User: The target is a SnoaL-like domain-containing protein from Gemmatimonadota, possibly just one domain of it, and the design is a 65-residue minibinder.

Target sequence: MKTSWMLAILAAAAIAITCSQAAQKSATTTADDMTAVARMVSSIDTYAADADIEGFLTYVADDAVMLPPGEPAVVGKNAIREWYTVFYENFNNDMTHESLEVDAFGDIIIARGNATGAVTPKAGGAPIPFNNKYLFVIKRQADGSLQVWRAAFNENAR

Starting binder sequence: MEEEIREVIEMLEEAGSSMDHEGLGEVAEKIYRFQKEADDFSDEAKELLEELTEEFESYIRQLFA

Modelled complex:
Amino acid sequence: MKTSWMLAILAAAAIAITCSQAAQKSATTTADDMTAVARMVSSIDTYAADADIEGFLTYVADDAVMLPPGEPAVVGKNAIREWYTVFYENFNNDMTHESLEVDAFGDIIIARGNATGAVTPKAGGAPIPFNNKYLFVIKRQADGSLQVWRAAFNENAR
Amino acid sequence: MEEEIREVIEMLEEAGSSMDHEGLGEVAEKIYRFQKEADDFSDEAKELLEELTEEFESYIRQLFA
Repeated sequence: MKTSWMLAILAAAAIAITCSQAAQKSATTTADDMTAVARMVSSIDTYAADADIEGFLTYVADDAVMLPPGEPAVVGKNAIREWYTVFYENFNNDMTHESLEVDAFGDIIIARGNATGAVTPKAGGAPIPFNNKYLFVIKRQADGSLQVWRAAFNENAR
Repeated sequence: MEEEIREVIEMLEEAGSSMDHEGLGEVAEKIYRFQKEADDFSDEAKELLEELTEEFESYIRQLFA
């Protein structure tokens, strides 16, 4: 009776360890990580609507790389600043990020979702709707703040 | 008028291929000016303006995420 009970406890412990290891893989992303990413993209949306380039650049790493469709990579925060400075001189943007997946691996967070909205030429004319998907690689800083380190995006449909 | 619209199509293709936002802004201004006067355009000029506008919008949709 004691020997049979001890074998059952050991088998249950092995199953629990295996389930815990699978849960650890599934739980690399915390609720705090999902909330922080959602807040970051919502803040980016607000800054974009206000054409506040310095505001949204607080979420951009100094060595960030942006990969827009159909053009060369935009390398570094200063190049990204210039890219958006010229854009906002000519256009307005109203954008919403929809966060779909967030996967954390220590201080690296991989996030994907959709970015939808409209671009309006300052010279006049109707707003131009867009519907894009994105992939961000995000660095968590020592103080817990988030910065986009890599960003790629392209159209969902033409 | 058709010649003027064709010139802006060429401007668009140059600005779009290099993602020149200032050039794209200039094209946007020219499209807007054409649209205000489009009722007086020939059918051929209206068709060119529609082609120009559609191509312009295809570049703009790719600028953001």

What does the site look like?

Advisor: It is largely hydrophobic. The target supplies helical residues such as W83, Y84, V86 and F87, and strand residues including F91, V119, P121, I128, F130 and F153, along with polar N132 and acidic E155. Loops add P68, P69, E71 and the stretch from A123 to G125. All structures and shifts in binding here come from computation, not experiment. Each candidate is compared with the reference, the best design so far.

User: What happens with L12A and H21F together?

Advisor: This candidate scores above the starting design and becomes the reference. Position 12, in the binder's first helix, has no stable target contact either way. In the second helix, F21 gives up histidine's hydrogen bond to the target's W83 backbone but still lies against W83, V86 and F87, while binder M19 also reaches W83. Phenylalanine plausibly suits this greasy patch, though the two changes cannot be credited separately.

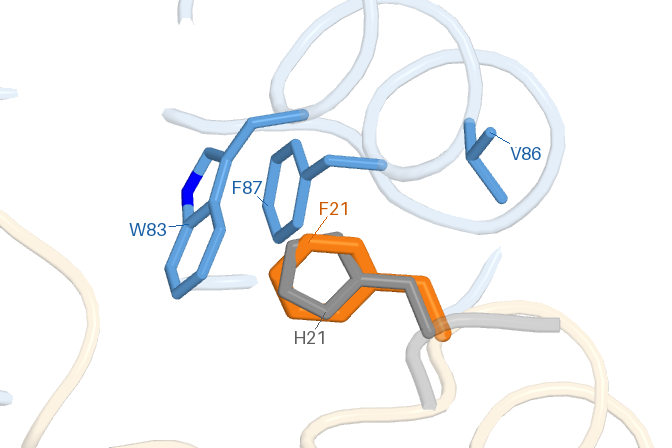
H21F beside target W83, V86 and F87, with the old side chain gray, the new one orange and target residues blue. Dashes in these pictures mark polar contacts in a single prediction; the text goes by what most predictions agree on, which may be fewer bonds.

User: And F21L?

Advisor: It scores level with the reference, so F21 stays. Leucine meets the same target residues, W83, V86 and F87, and binder L63 picks up W83. In this background, an aliphatic side chain seems to cover the patch adequately.

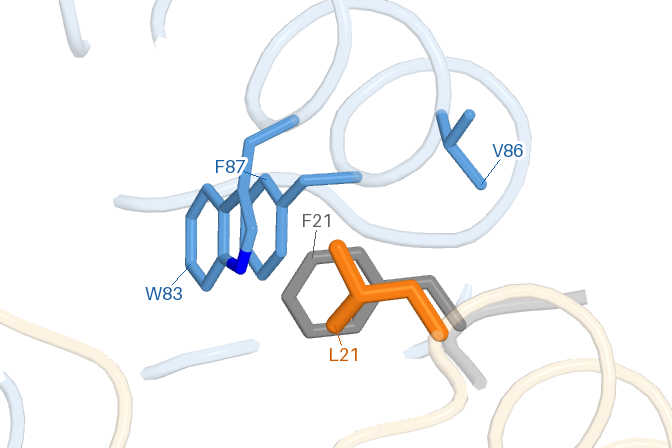
F21L with target W83, V86 and F87.

User: How about L63I, in the third helix?

Advisor: It is predicted to bind better, and I63 is carried forward. Both residues rest against the target's F87, so the contacts do not explain the gain. Isoleucine branches closer to the backbone, which may fit the space more snugly.

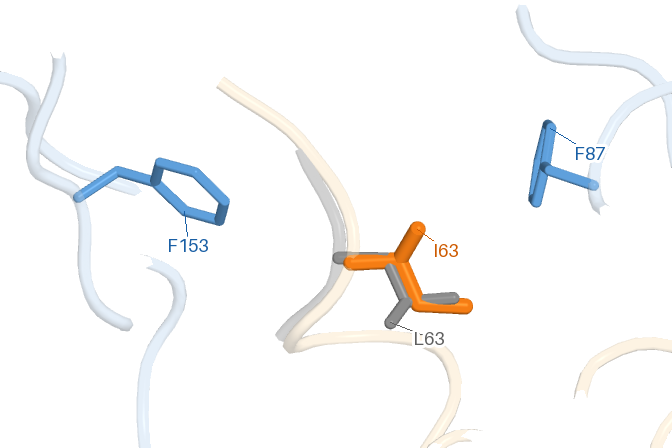
L63I with target F87 and F153.

User: What do S18R and A28K do?

Advisor: The pair scores far below the reference. At the end of the first helix, S18 only grazes target E71, whereas R18 and its neighbor M19 form backbone hydrogen bonds with it. In the second helix, K28 extends alanine's contact with target P121 to A123, but binder Y32 loses target G124 and G125. A long, charged lysine may crowd that loop, although R18 could share the blame.

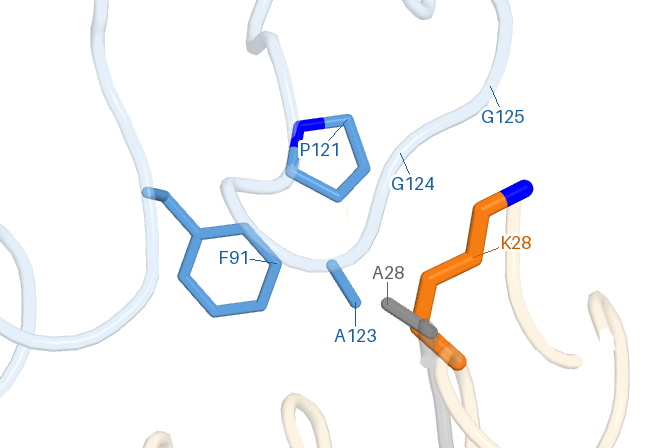
A28K with target F91, P121, A123, G124 and G125.

User: How do E22V and Q62W fare?

Advisor: Predicted binding is much worse. Binder position 22 only skims target V86 and N90 with either residue. In the third helix, Q62 touches target P69, while W62 spreads across P68, P69, E71 and E155. Wider contact brings no benefit here, perhaps because the bulky ring sits poorly among acidic side chains, but the pair leaves the cause open.

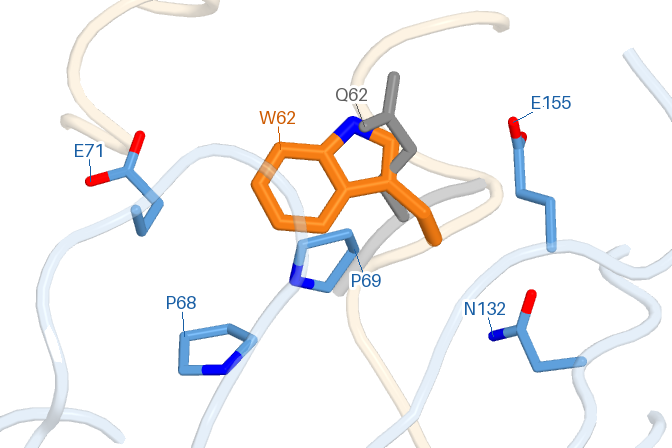
Q62W with target P68, P69, E71, N132 and E155.

User: What about M19L with E57P?

Advisor: This candidate falls far below the reference. In the binder's loop, L19 keeps methionine's contacts with target E71 and W83 and adds a backbone hydrogen bond to E71. P57 nearly loses the contact glutamate makes with target I128, and binder F56 leaves target F91. Proline lacks a backbone NH and probably distorts the third helix, though its effect is not isolated.

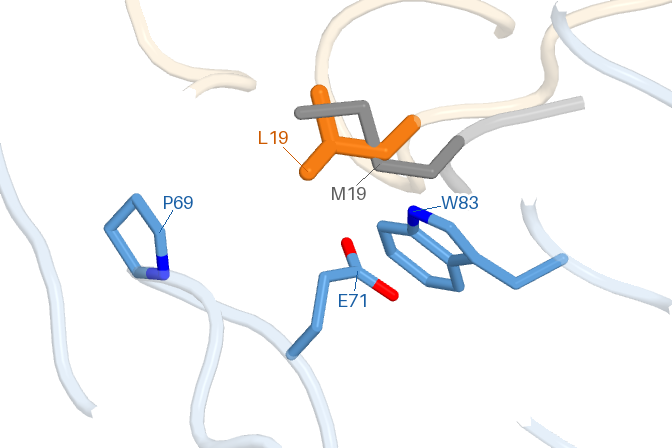
M19L with target P69, E71 and W83.

User: And A28D?

Advisor: It is predicted to bind much worse. Aspartate keeps the contact with target P121 and adds hydrogen bonds to the backbone of A123 and G124, while binder F56 loses target F91. Those bonds may not repay the cost of stripping water from a charge. Together with the lysine candidate, this suggests a spot suited to something small and uncharged.

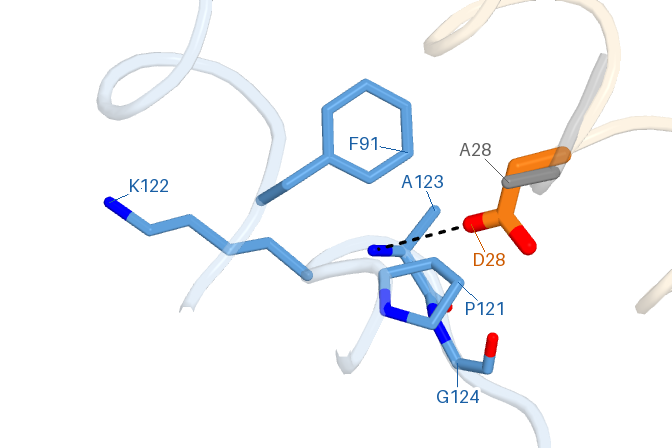
A28D with target F91, P121, K122, A123 and G124.

User: What does R61Q do in the third helix?

Advisor: It scores below the reference. R61 lies against target F130, forms a salt bridge with E155 and makes a backbone hydrogen bond to N132. Glutamine keeps F130 and the N132 bond, and adds I128 and a hydrogen bond to the P129 backbone, but loses E155. The missing charge pair is the likely cost.

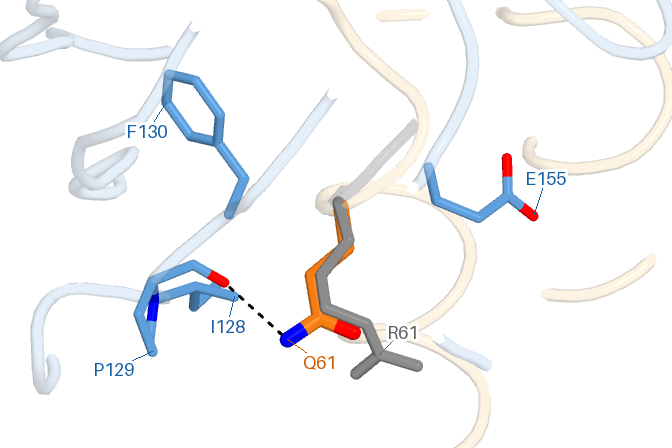
R61Q with target I128, P129, F130 and E155.

User: How does F21L behave now that the binder has I63?

Advisor: This time it is predicted to bind worse. Leucine still touches target W83, V86 and F87, so the contacts give no clear cause. Earlier, binder L63 reaches W83 alongside L21, and I63 shows no such gain. That may be why the larger phenylalanine is preferred here.

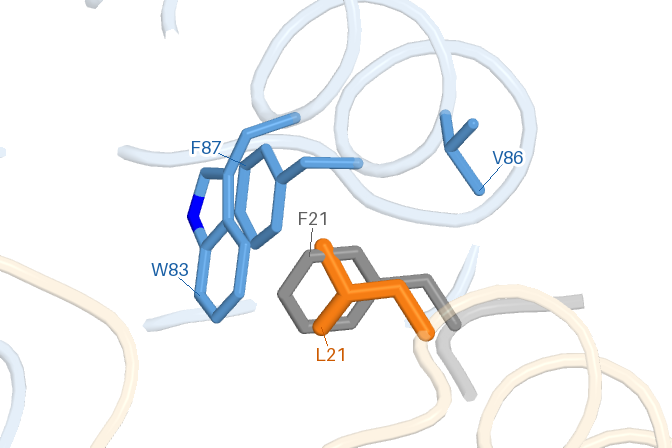
F21L in the I63 background, with target W83, V86 and F87.

User: And L24Y, in the second helix?

Advisor: The candidate scores far below the reference. Leucine and tyrosine both contact target F91, so the contacts leave the drop unexplained. A bigger, rigid ring with a polar hydroxyl may not fit where leucine does.

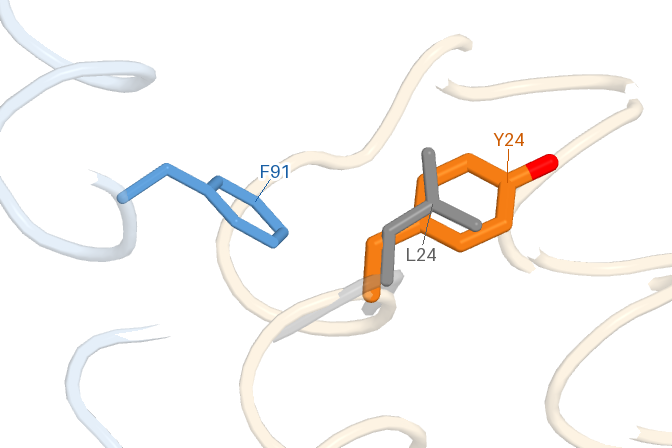
L24Y with target F91.

User: What comes of S17M and A65G?

Advisor: Predicted binding is about the same, and neither change is kept. Position 17, in the first helix, only brushes target E71 with either residue. At the binder's C terminus, glycine trades alanine's contact with target F153 for a backbone hydrogen bond to H97, and binder F64 gains target V119. These small shifts may offset one another.

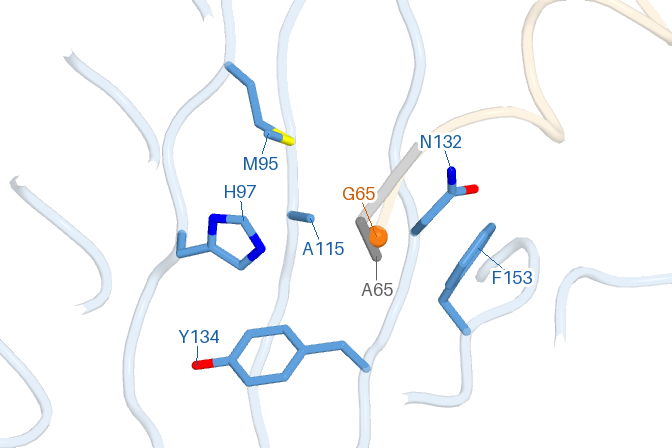
A65G with target M95, H97, A115, N132, Y134 and F153.

User: What about Q62W by itself?

Advisor: It scores far below the reference, so this change alone is enough for a large drop. Tryptophan expands glutamine's contact with target P69 to P68, E71 and W83. Binder I63 also gains a backbone hydrogen bond to target Y84, and binder A65 reaches Y134. The ring may be forcing the end of the helix into a less favorable position.

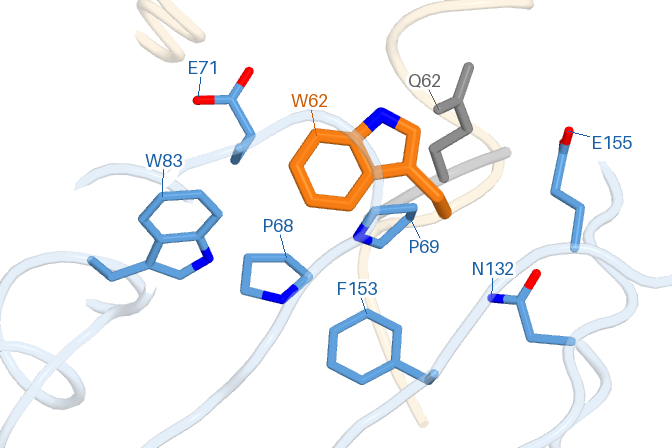
Q62W with target P68, P69, E71, W83, N132, F153 and E155.

User: How does R61Y compare?

Advisor: It is predicted to bind much worse. Tyrosine retains the backbone hydrogen bond to target N132 and touches E155, but cannot form the salt bridge and loses F130. Glutamine holds on to F130 and costs less, which suggests that both arginine's charge and its long, flexible stem matter.

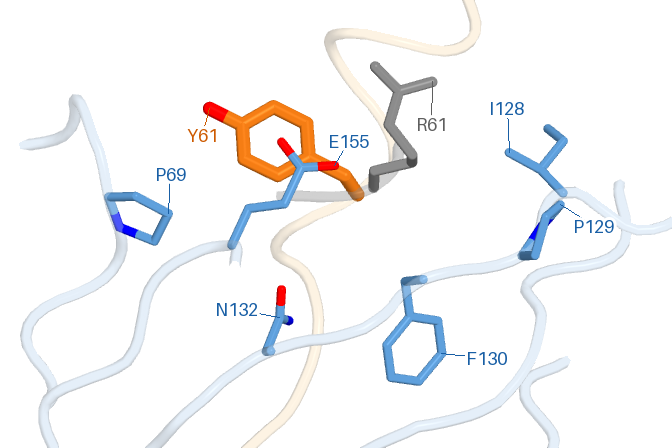
R61Y with target P69, I128, P129, F130, N132 and E155.

User: And E22S, in the second helix?

Advisor: It scores on a par with the reference and is not adopted. Serine, like glutamate, has only slight contact with target V86 and N90, while binder F64 picks up target V119. The charge at this peripheral position appears dispensable.

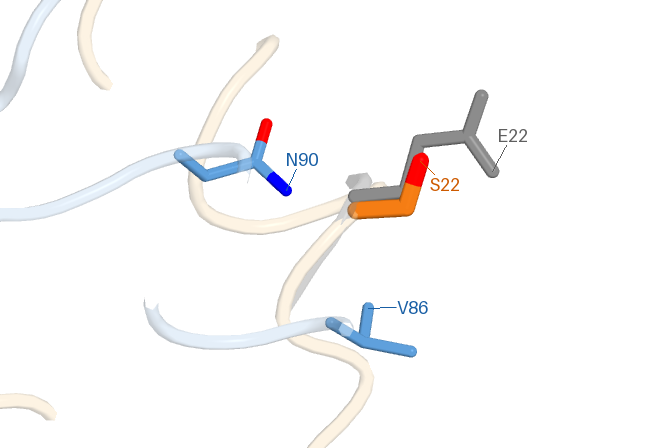
E22S with target V86 and N90.

User: What does E29A do, further along that helix?

Advisor: The prediction is essentially unchanged, so E29 remains. Glutamate rests against target A123, whereas alanine hardly reaches it. That contact seems to contribute little.

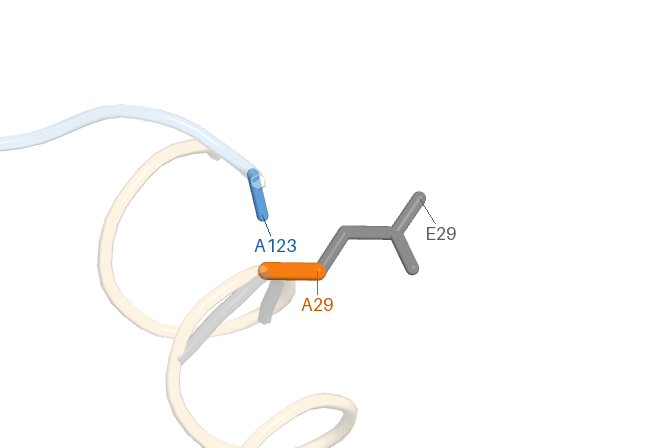
E29A with target A123.

User: How about F21L together with I60R?

Advisor: The pair scores far below the reference. No reliable bound arrangement emerges, so new contacts cannot be described. In the reference, F21 covers target W83, V86 and F87, and I60, in the third helix, nestles among target F91, V119 and I128. F21L alone costs less, so putting a charge into that hydrophobic cluster probably adds much of the damage.

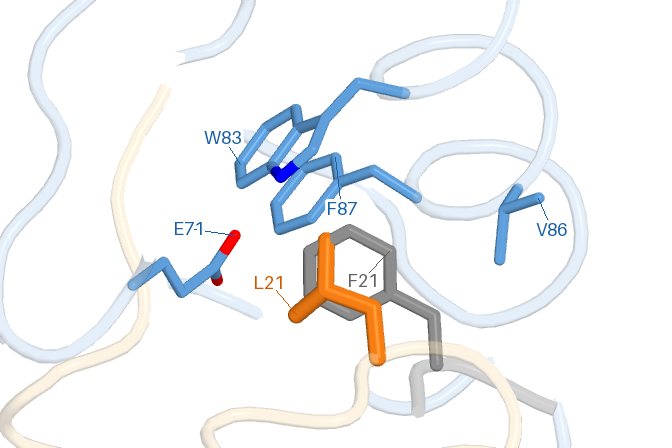
F21L with target E71, W83, V86 and F87.

User: What happens with F64M, in the binder's tail?

Advisor: It is predicted to bind better and becomes the reference. Methionine keeps target Y84, F87, N93 and F130 and the backbone hydrogen bond to N132, while giving up Y88 and M95. Elsewhere, binder M19 gains target P68 and P69, and binder F56 loses F91. A flexible hydrophobic chain may settle into this pocket more easily than a rigid ring.

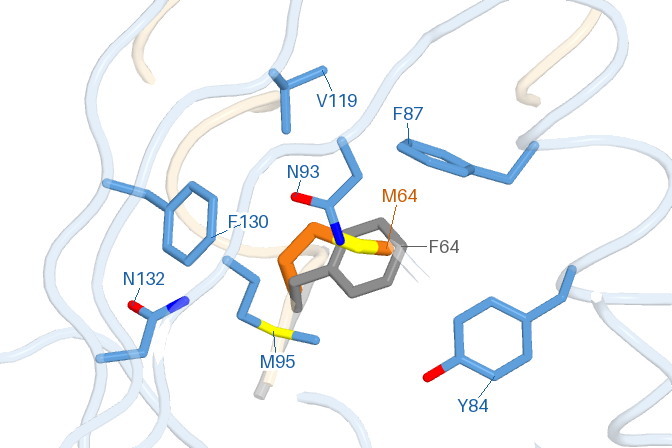
F64M with target Y84, F87, N93, M95, V119, F130 and N132.

User: And E57Y with M64H?

Advisor: This candidate lands far below the reference. Y57 touches target I128 just as glutamate does. H64 meets only target M95, losing Y84, F87, N93, F130 and the N132 bond, and binder M19 loses target P68 and P69. A polar ring seems ill suited to the aromatic pocket, though a contribution from Y57 cannot be excluded.

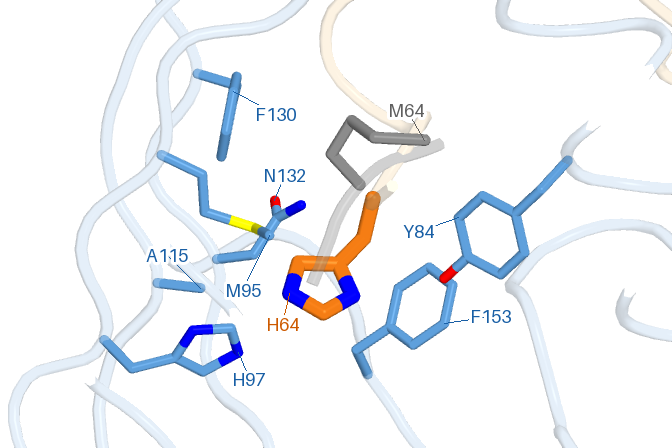
M64H with target Y84, M95, H97, A115, F130, N132 and F153.

User: What do E29K and I60G do?

Advisor: Together they are predicted to bind much worse. K29 keeps the contact with target A123. G60 loses target F91 and only grazes V119 and I128. Binder M19 also leaves target P68, P69 and W83, and binder R61 comes near the like charge of target R158. Glycine probably leaves a cavity and loosens the helix, but K29 is not examined separately.

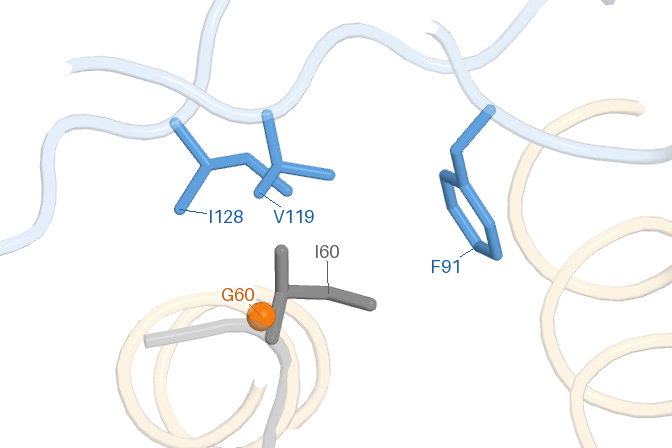
I60G with target F91, V119 and I128.

User: Which design is best overall?

Advisor: The one carrying L12A, H21F, L63I and F64M. It scores far above the start, and its interface is predicted with confidence.

Final binder sequence: MEEEIREVIEMAEEAGSSMDFEGLGEVAEKIYRFQKEADDFSDEAKELLEELTEEFESYIRQIMA

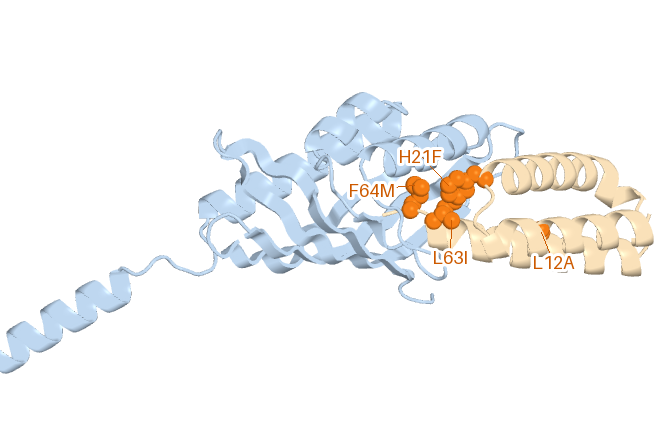
The final complex, with the target pale blue, the binder pale orange and side chains that differ from the start shown as orange spheres.

User: So what does this target want from a binder?

Advisor: The predictions favor well-fitted hydrophobic side chains. Binder F21 covers target W83, V86 and F87, with I63 also against F87 and M19 spanning P68, P69, E71 and W83. Binder L24 meets target F91, and I60 fills the space among F91, V119 and I128. Flexible M64 suits the target's Y84, F87 and F130 while its backbone bonds to N132. The clearest favored charge is binder R61, lying along target F130 and pairing with E155.

Binder position 28 appears best kept small and neutral, whereas 22 tolerates serine and 29 alanine. The predictions disfavor tyrosine at 24 or 61, glutamine at 61, tryptophan at 62 and aspartate at 28. From paired changes, and so less certainly, they also argue against proline at 57, arginine or glycine at 60 and histidine at 64. Above all, they favor fit over added bulk or extra hydrogen bonds.